Mutating a minibinder against a GbsR/MarR family regulator

The target is a GbsR/MarR family transcriptional regulator from Microbacteriaceae, or possibly one domain of it: MSTPSEDAHKATRAAFVEKVGLQVESTGWMPRMSGRMLGLLLVAEHPVTQAEIREELLASVGAISSASRELIAKRLARRVSVPGSRHTAMELHPDAWRSLEEDGIRGVQDYSALARGGLEDFPPDSTAARNLQRMRDYFAVVEERMQHVLRWLDETAPRA

The starting binder is an 82-residue miniprotein with three helices: ELPITQKDYEYMADKAEEIAEIFDDLLENGEVDEDELADALFIADFFEEYEEELYEFAEEEGDGSSELFESLAAALEAYRAR

The site on the target includes helical residues Gln50, Ala51, Arg54, Val61, Gly62, Ser65, Ser68 and Arg69, strand residues Arg79, Thr88 and Met90, and loop residues Leu58, Ser60, Arg86 and His87. At the start, the binder's N-terminal loop and helix 1 lie along the target's Arg54 to Ser65, while helix 2 spans Gln50, Arg54, Arg79 and His87. All structures and effects on binding described here come from prediction, with no laboratory test behind them.

Each trial mutates the parent, meaning the best design so far. Mutated positions always belong to the binder, and the residues they contact belong to the target.

Trial 1. What Ile4 to Glu and Phe42 to Ala do together is sharply reduce predicted binding. In the parent, Ile4 in the N-terminal loop only grazes the target's Arg54, while Phe42 in helix 2 rests against Gln50, Ser68 and Met90. The mutant has no reliable docked arrangement, so its contacts cannot be read. Cutting a ring back to a methyl group may leave a hollow in the interface, but the new charge at position 4 could also be responsible. Neither mutation is kept.

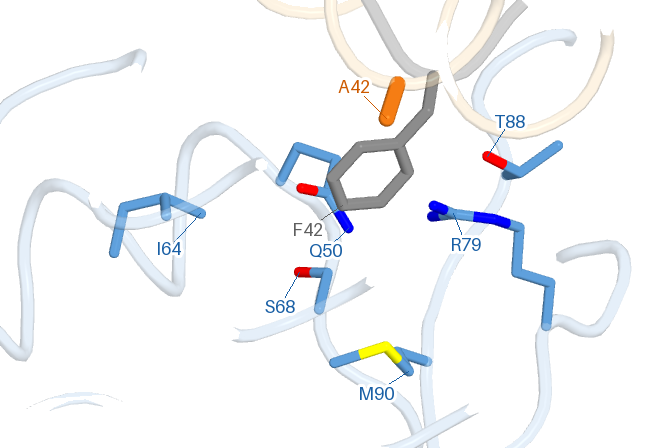
Phe42 to Ala beside target residues including Gln50, Ser68 and Met90, with the old side chain gray, the new one orange and the target's residues blue. Throughout, dashed lines are the polar contacts of just the one model drawn; the description keeps to bonds found in a majority of the models.

Trial 2. Phe69 to Leu is predicted to leave binding about the same. This binder position lies in helix 3, and neither side chain makes a lasting contact with the target. Elsewhere, the binder's Met12 settles against Val61, without evident benefit. Exchanging one hydrophobic residue for another seems tolerated here, and the parent stays.

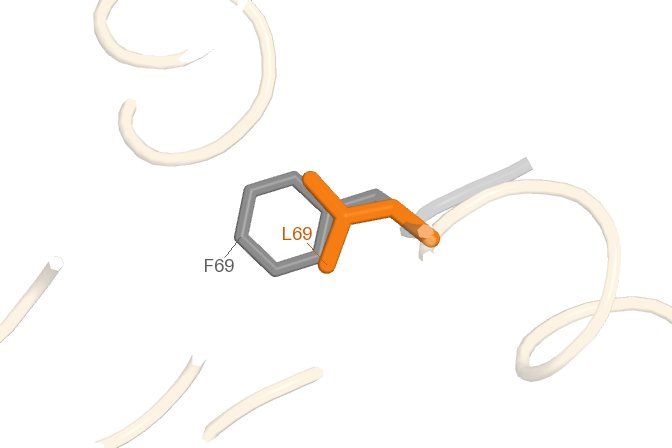
Phe69 to Leu, with no target residue near enough to be drawn.

Trial 3. With Lys7 to Glu, predicted binding improves over the parent. Lys7 in helix 1 simply lies against the target's Ser60, whereas Glu7 keeps that contact and adds a hydrogen bond. A carboxylate is a good acceptor for a serine hydroxyl, and the reversed charge may also suit a site rich in arginine. Glu7 is carried forward.

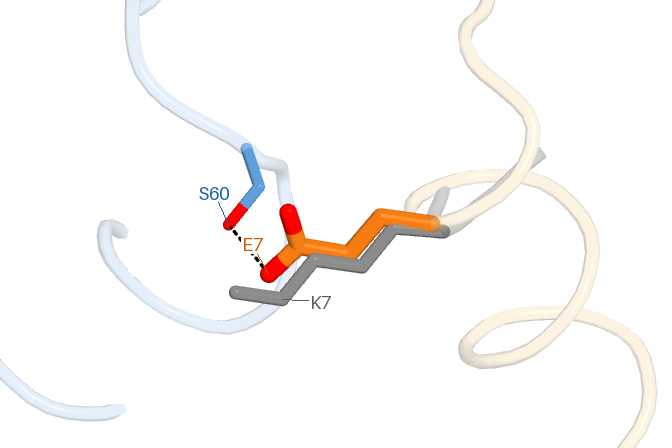
Lys7 to Glu beside the target's Ser60.

Trial 4. Glu7 to His destabilizes the modelled complex. The hydrogen bond to the target's Ser60 disappears, and the imidazole ring only brushes that residue. Like lysine, histidine lacks a negative charge and makes no such bond here, so either feature could explain the preference for glutamate. The parent keeps Glu7.

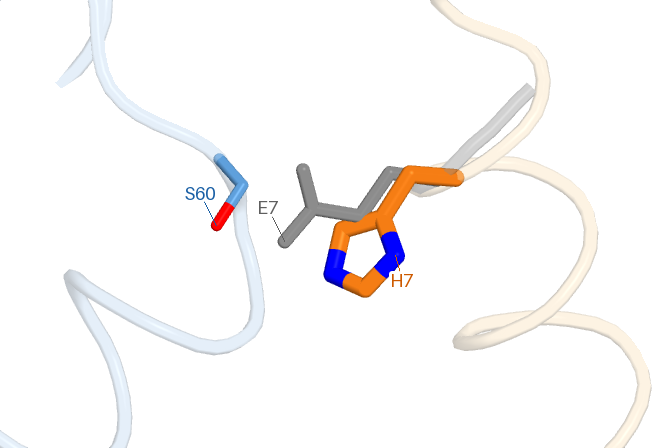
Glu7 to His next to the target's Ser60.

Trial 5. The variant combining Tyr11 to Phe and Phe42 to Gln shows a gain in predicted affinity. In helix 1, Phe11 gives up the tyrosine's hydrogen bond to the target's Ser65 but packs against Val61, Gly62 and Ser65. In helix 2, Gln42 retains the contact with Gln50, lets go of Ile64, Ser68 and Met90, and now both touches and hydrogen bonds to Arg79. The binder's Ala38 also meets Arg79 and its Glu48 meets His87, while Glu7 loses hold of Ser60. An amide plausibly suits the polar surroundings of position 42, although the credit cannot be divided between the mutations. Both are carried forward.

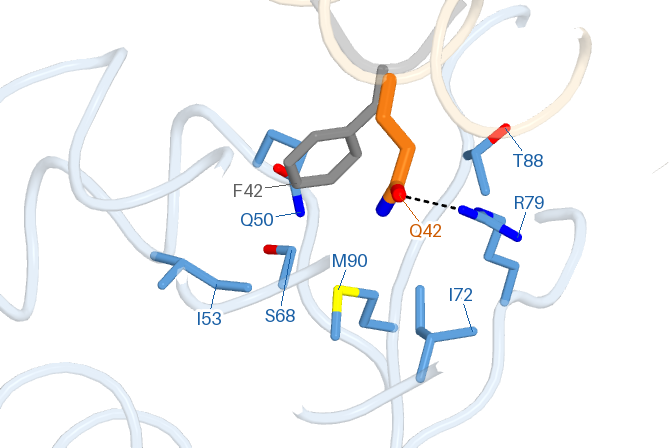
Phe42 to Gln among target residues including Gln50, Ser68, Arg79 and Met90.

Trial 6. Asp8 to Asn greatly reduces predicted binding. In the parent, this helix 1 aspartate forms a salt bridge with the target's Arg54, accepts a hydrogen bond from the backbone of Val61, and packs against Ser60 and Val61. With asparagine, the binder can no longer be placed on the target with confidence. The two side chains are almost the same size, which points to the charge and the paired acceptor oxygens of the carboxylate as what matters. Asp8 stays.

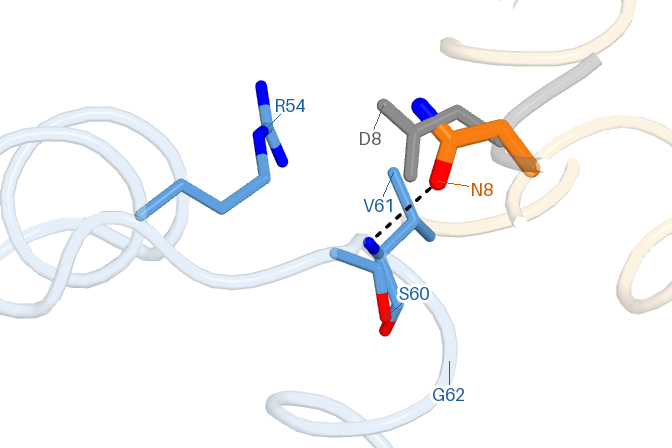
Asp8 to Asn with the target's Arg54, Ser60, Val61 and Gly62.

Trial 7. Met12 to Ile together with Glu49 to Met is predicted to weaken binding. Position 12 in helix 1 lies against the target's Val61 before and after, and position 49 in helix 2 likewise stays against Ala51. The binder's Gln42 gains hydrogen bonds to Gln50 and Ser68, and Asp45 gains one to Thr88, while Glu48 leaves His87. These contacts do not explain the decline. A branched residue in helix 1 or the loss of an acid in helix 2 might contribute, but neither is tested alone, and both mutations are dropped.

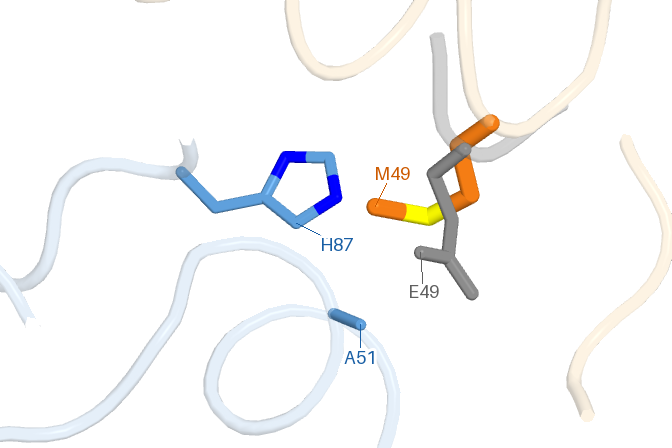
Glu49 to Met near the target's Ala51 and His87.

Trial 8. With Ala38 to Tyr, predicted binding holds steady. Alanine at this helix 2 position already touches the target's Arg79, and tyrosine does the same without finding another partner. Aromatic rings can stack on arginine, but the extra surface brings no apparent advantage here. The parent is unchanged.

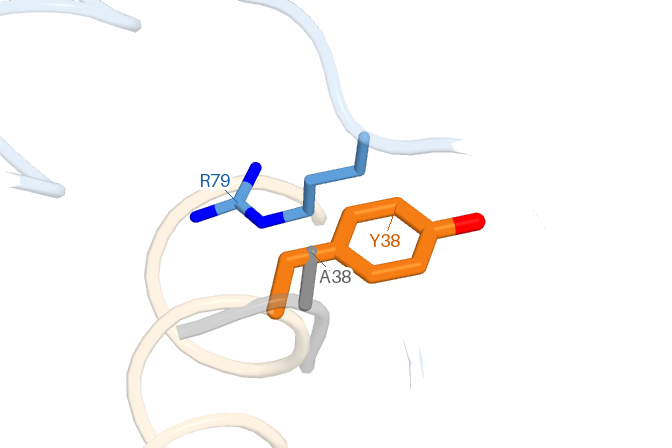
Ala38 to Tyr beside the target's Arg79.

Trial 9. Glu49 to Asp stabilizes the modelled complex. Glu49 packs against the target's Ala51, whereas the shorter aspartate only skims Ala51 and His87. Elsewhere, the binder's Glu7 recovers its packing and hydrogen bond with Ser60, Gln42 gains a hydrogen bond to Ser68, and Glu1 no longer sits near the like-charged Glu55. In exchange, Leu2 loses its backbone hydrogen bond to Arg54 and Gln42 stops packing on Arg79. The benefit therefore looks indirect, perhaps because a shorter acid lets the binder seat itself a little differently. Asp49 is carried forward.

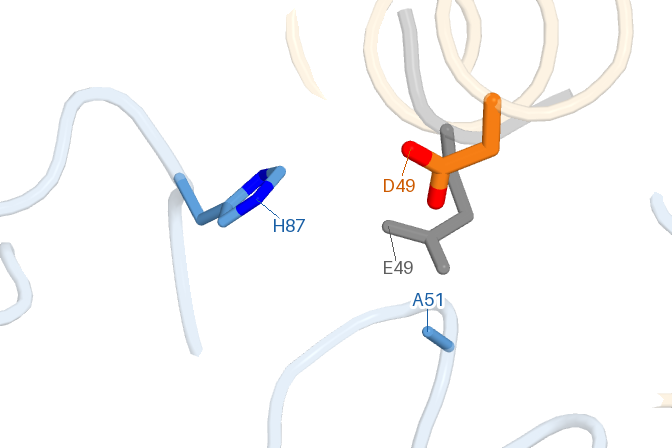
Glu49 to Asp near the target's Ala51 and His87.

Trial 10. The Ala38 to Leu variant shows no real change in predicted affinity. In this parent Ala38 hardly reaches the target's Arg79. Leucine packs against it, and the binder's Leu41 comes to rest on Thr88. As with tyrosine, added bulk fits without helping, which suggests a forgiving position at the rim of the interface. Ala38 stays.

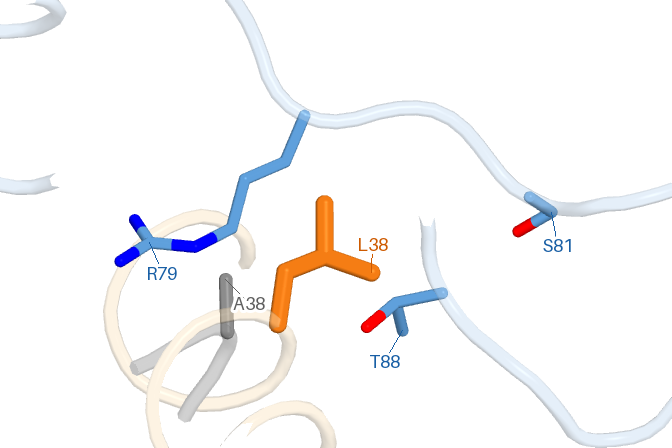
Ala38 to Leu with the target's Arg79, Ser81 and Thr88.

Trial 11. Asp35 to Glu combined with Gln42 to Phe cuts predicted binding steeply. In helix 2, Asp35 has no stable partner, and Glu35 makes only glancing contact with the target's Arg69 and Ala73. Phe42 packs against Gln50, Ile64 and Arg79 but cannot make the glutamine's hydrogen bonds to Ser68 and Arg79. The binder's Met12 also leaves Val61, although Leu2 regains its backbone bond to Arg54 and Asp49 bonds to His87. The lost hydrogen bonds at position 42 are the likelier cause, though this pair alone cannot establish that. Neither mutation is kept.

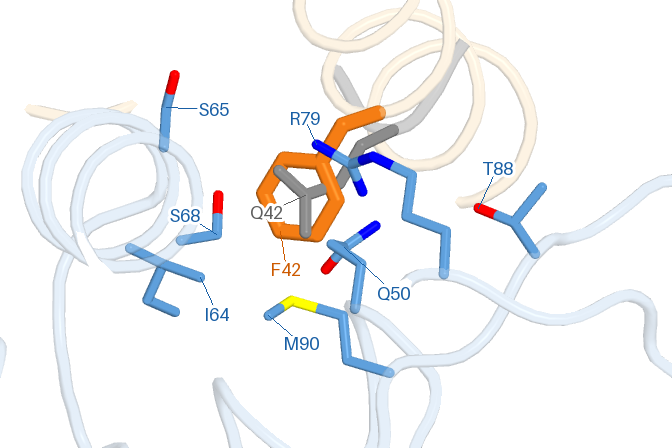
Gln42 to Phe among target residues including Gln50, Ile64, Ser68 and Arg79.

Trial 12. Glu52 to Asp is predicted to make little difference to binding. This is the same shortening as at position 49, three residues further along helix 2, but here neither acid engages the target consistently. The effect of trimming a side chain evidently depends on where it sits. The parent stays.

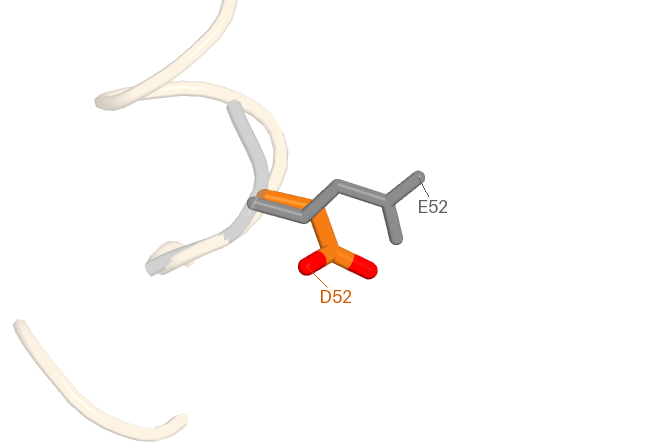
Glu52 to Asp, with no target residue close enough to appear.

Trial 13. With Asp35 to Glu and Tyr55 to Phe, predicted binding remains level with the parent. Both positions are in helix 2, and neither has a persistent contact with the target before or after. One mutation preserves a charge and the other a ring, so little disturbance is to be expected. Neither is adopted.

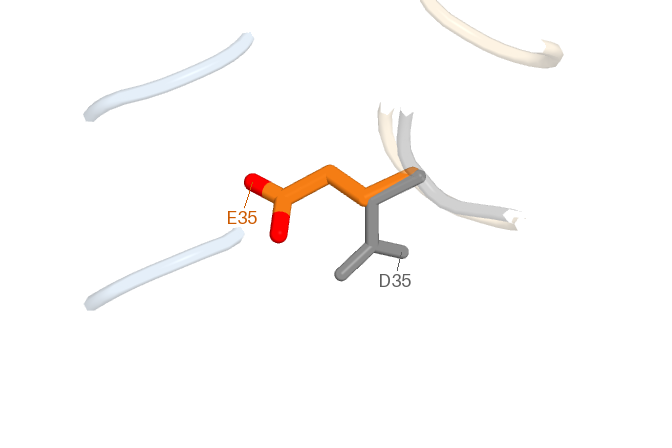
Asp35 to Glu, with no target residue within drawing range.

Trial 14. Asp35 to Glu on its own leaves the stability of the modelled complex essentially unchanged. Aspartate has no regular partner, and the longer glutamate just brushes the target's Arg69 and Ile72 without forming a salt bridge. Since this mutation is neutral alone, the large loss in trial 11 most likely comes from Gln42 to Phe. The parent keeps Asp35.

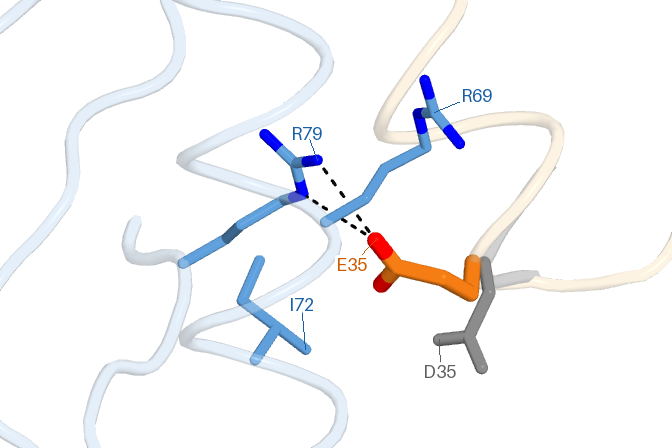
Asp35 to Glu near the target's Arg69, Ile72 and Arg79.

Trial 15. The Phe23 to Ile variant has about the same predicted affinity as the parent. Neither residue at this helix 1 position holds a contact with the target. As at binder position 69, a smaller hydrophobic side chain appears acceptable away from the interface. The mutation is not kept.

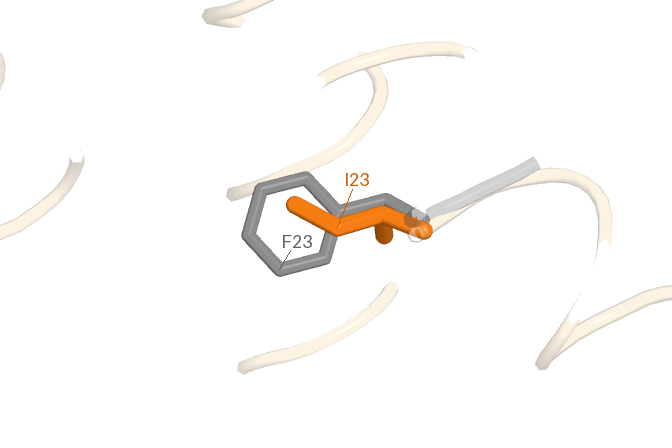
Phe23 to Ile, with no target residue nearby to draw.

Trial 16. Ala38 to Glu leaves predicted binding much as it was. Glutamate turns the alanine's faint contact with the target's Arg79 into packing, but forms no salt bridge despite the opposite charges. Meanwhile, the binder's Glu48 loses its salt bridge to Arg86. Arg79 already pairs with the binder's Asp39, so a second acid may have little to offer. Ala38 stays.

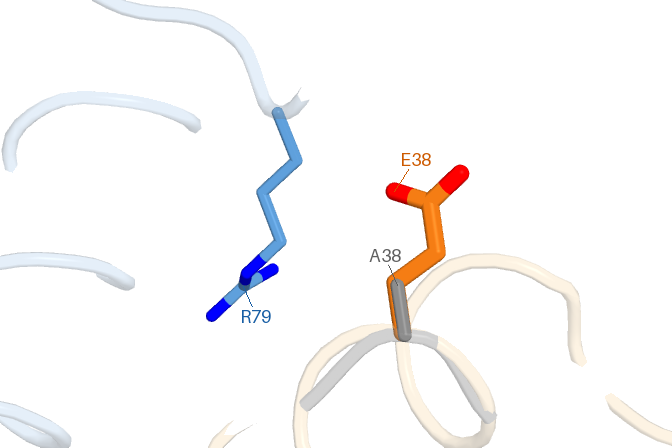
Ala38 to Glu beside the target's Arg79.

The best design overall is the one from trial 9, carrying Lys7 to Glu, Tyr11 to Phe, Phe42 to Gln and Glu49 to Asp. It is predicted to bind far better than the starting design, with a confidently modelled interface.

Its sequence is: ELPITQEDYEFMADKAEEIAEIFDDLLENGEVDEDELADALQIADFFEDYEEELYEFAEEEGDGSSELFESLAAALEAYRAR

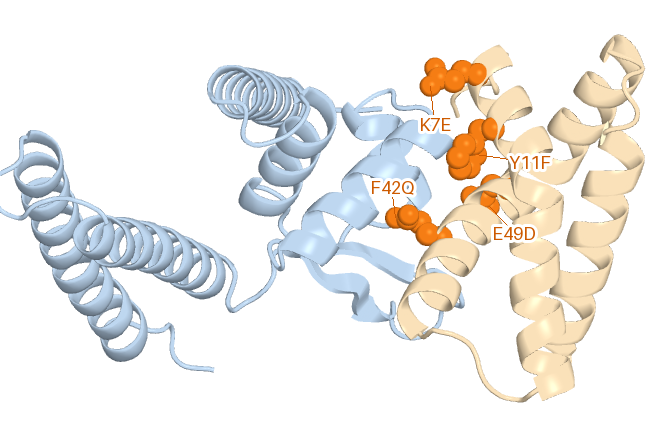
The whole final complex, with the target pale blue, the binder pale orange and the side chains that differ from the start as orange spheres.

Against this target, the predictions favor well-placed acids and hydrogen bonding groups around a small hydrophobic patch. The clearest requirement is the binder's Asp8, whose carboxylate joins the target's Arg54 and the backbone of Val61. Next to it, glutamate is preferred at position 7, facing Ser60. The binder's Phe11, Met12 and Phe46 cover Val61, although the preference for Phe11 over tyrosine is never tested alone.

On helix 2, the predictions favor glutamine at position 42, where it hydrogen bonds to the target's Ser68 and Arg79, and the shorter aspartate over glutamate at position 49. The final model also pairs the binder's Asp39 with Arg69 and Arg79, Glu48 with Arg86, and Asp45 with His87 and the backbone of Thr88. These positions are not mutated, and neither is the binder's Arg80, which remains close to the like-charged Arg86.

The modelled results argue against neutralizing Asp8, placing lysine or histidine at position 7, or trading the hydrogen bonds of Gln42 for an aromatic ring. The pairing of Glu4 with Ala42 and that of Ile12 with Met49 are also disfavored. Extra bulk or charge at position 38 brings no predicted gain, nor do the conservative mutations tried at binder positions 23, 35, 52, 55 and 69.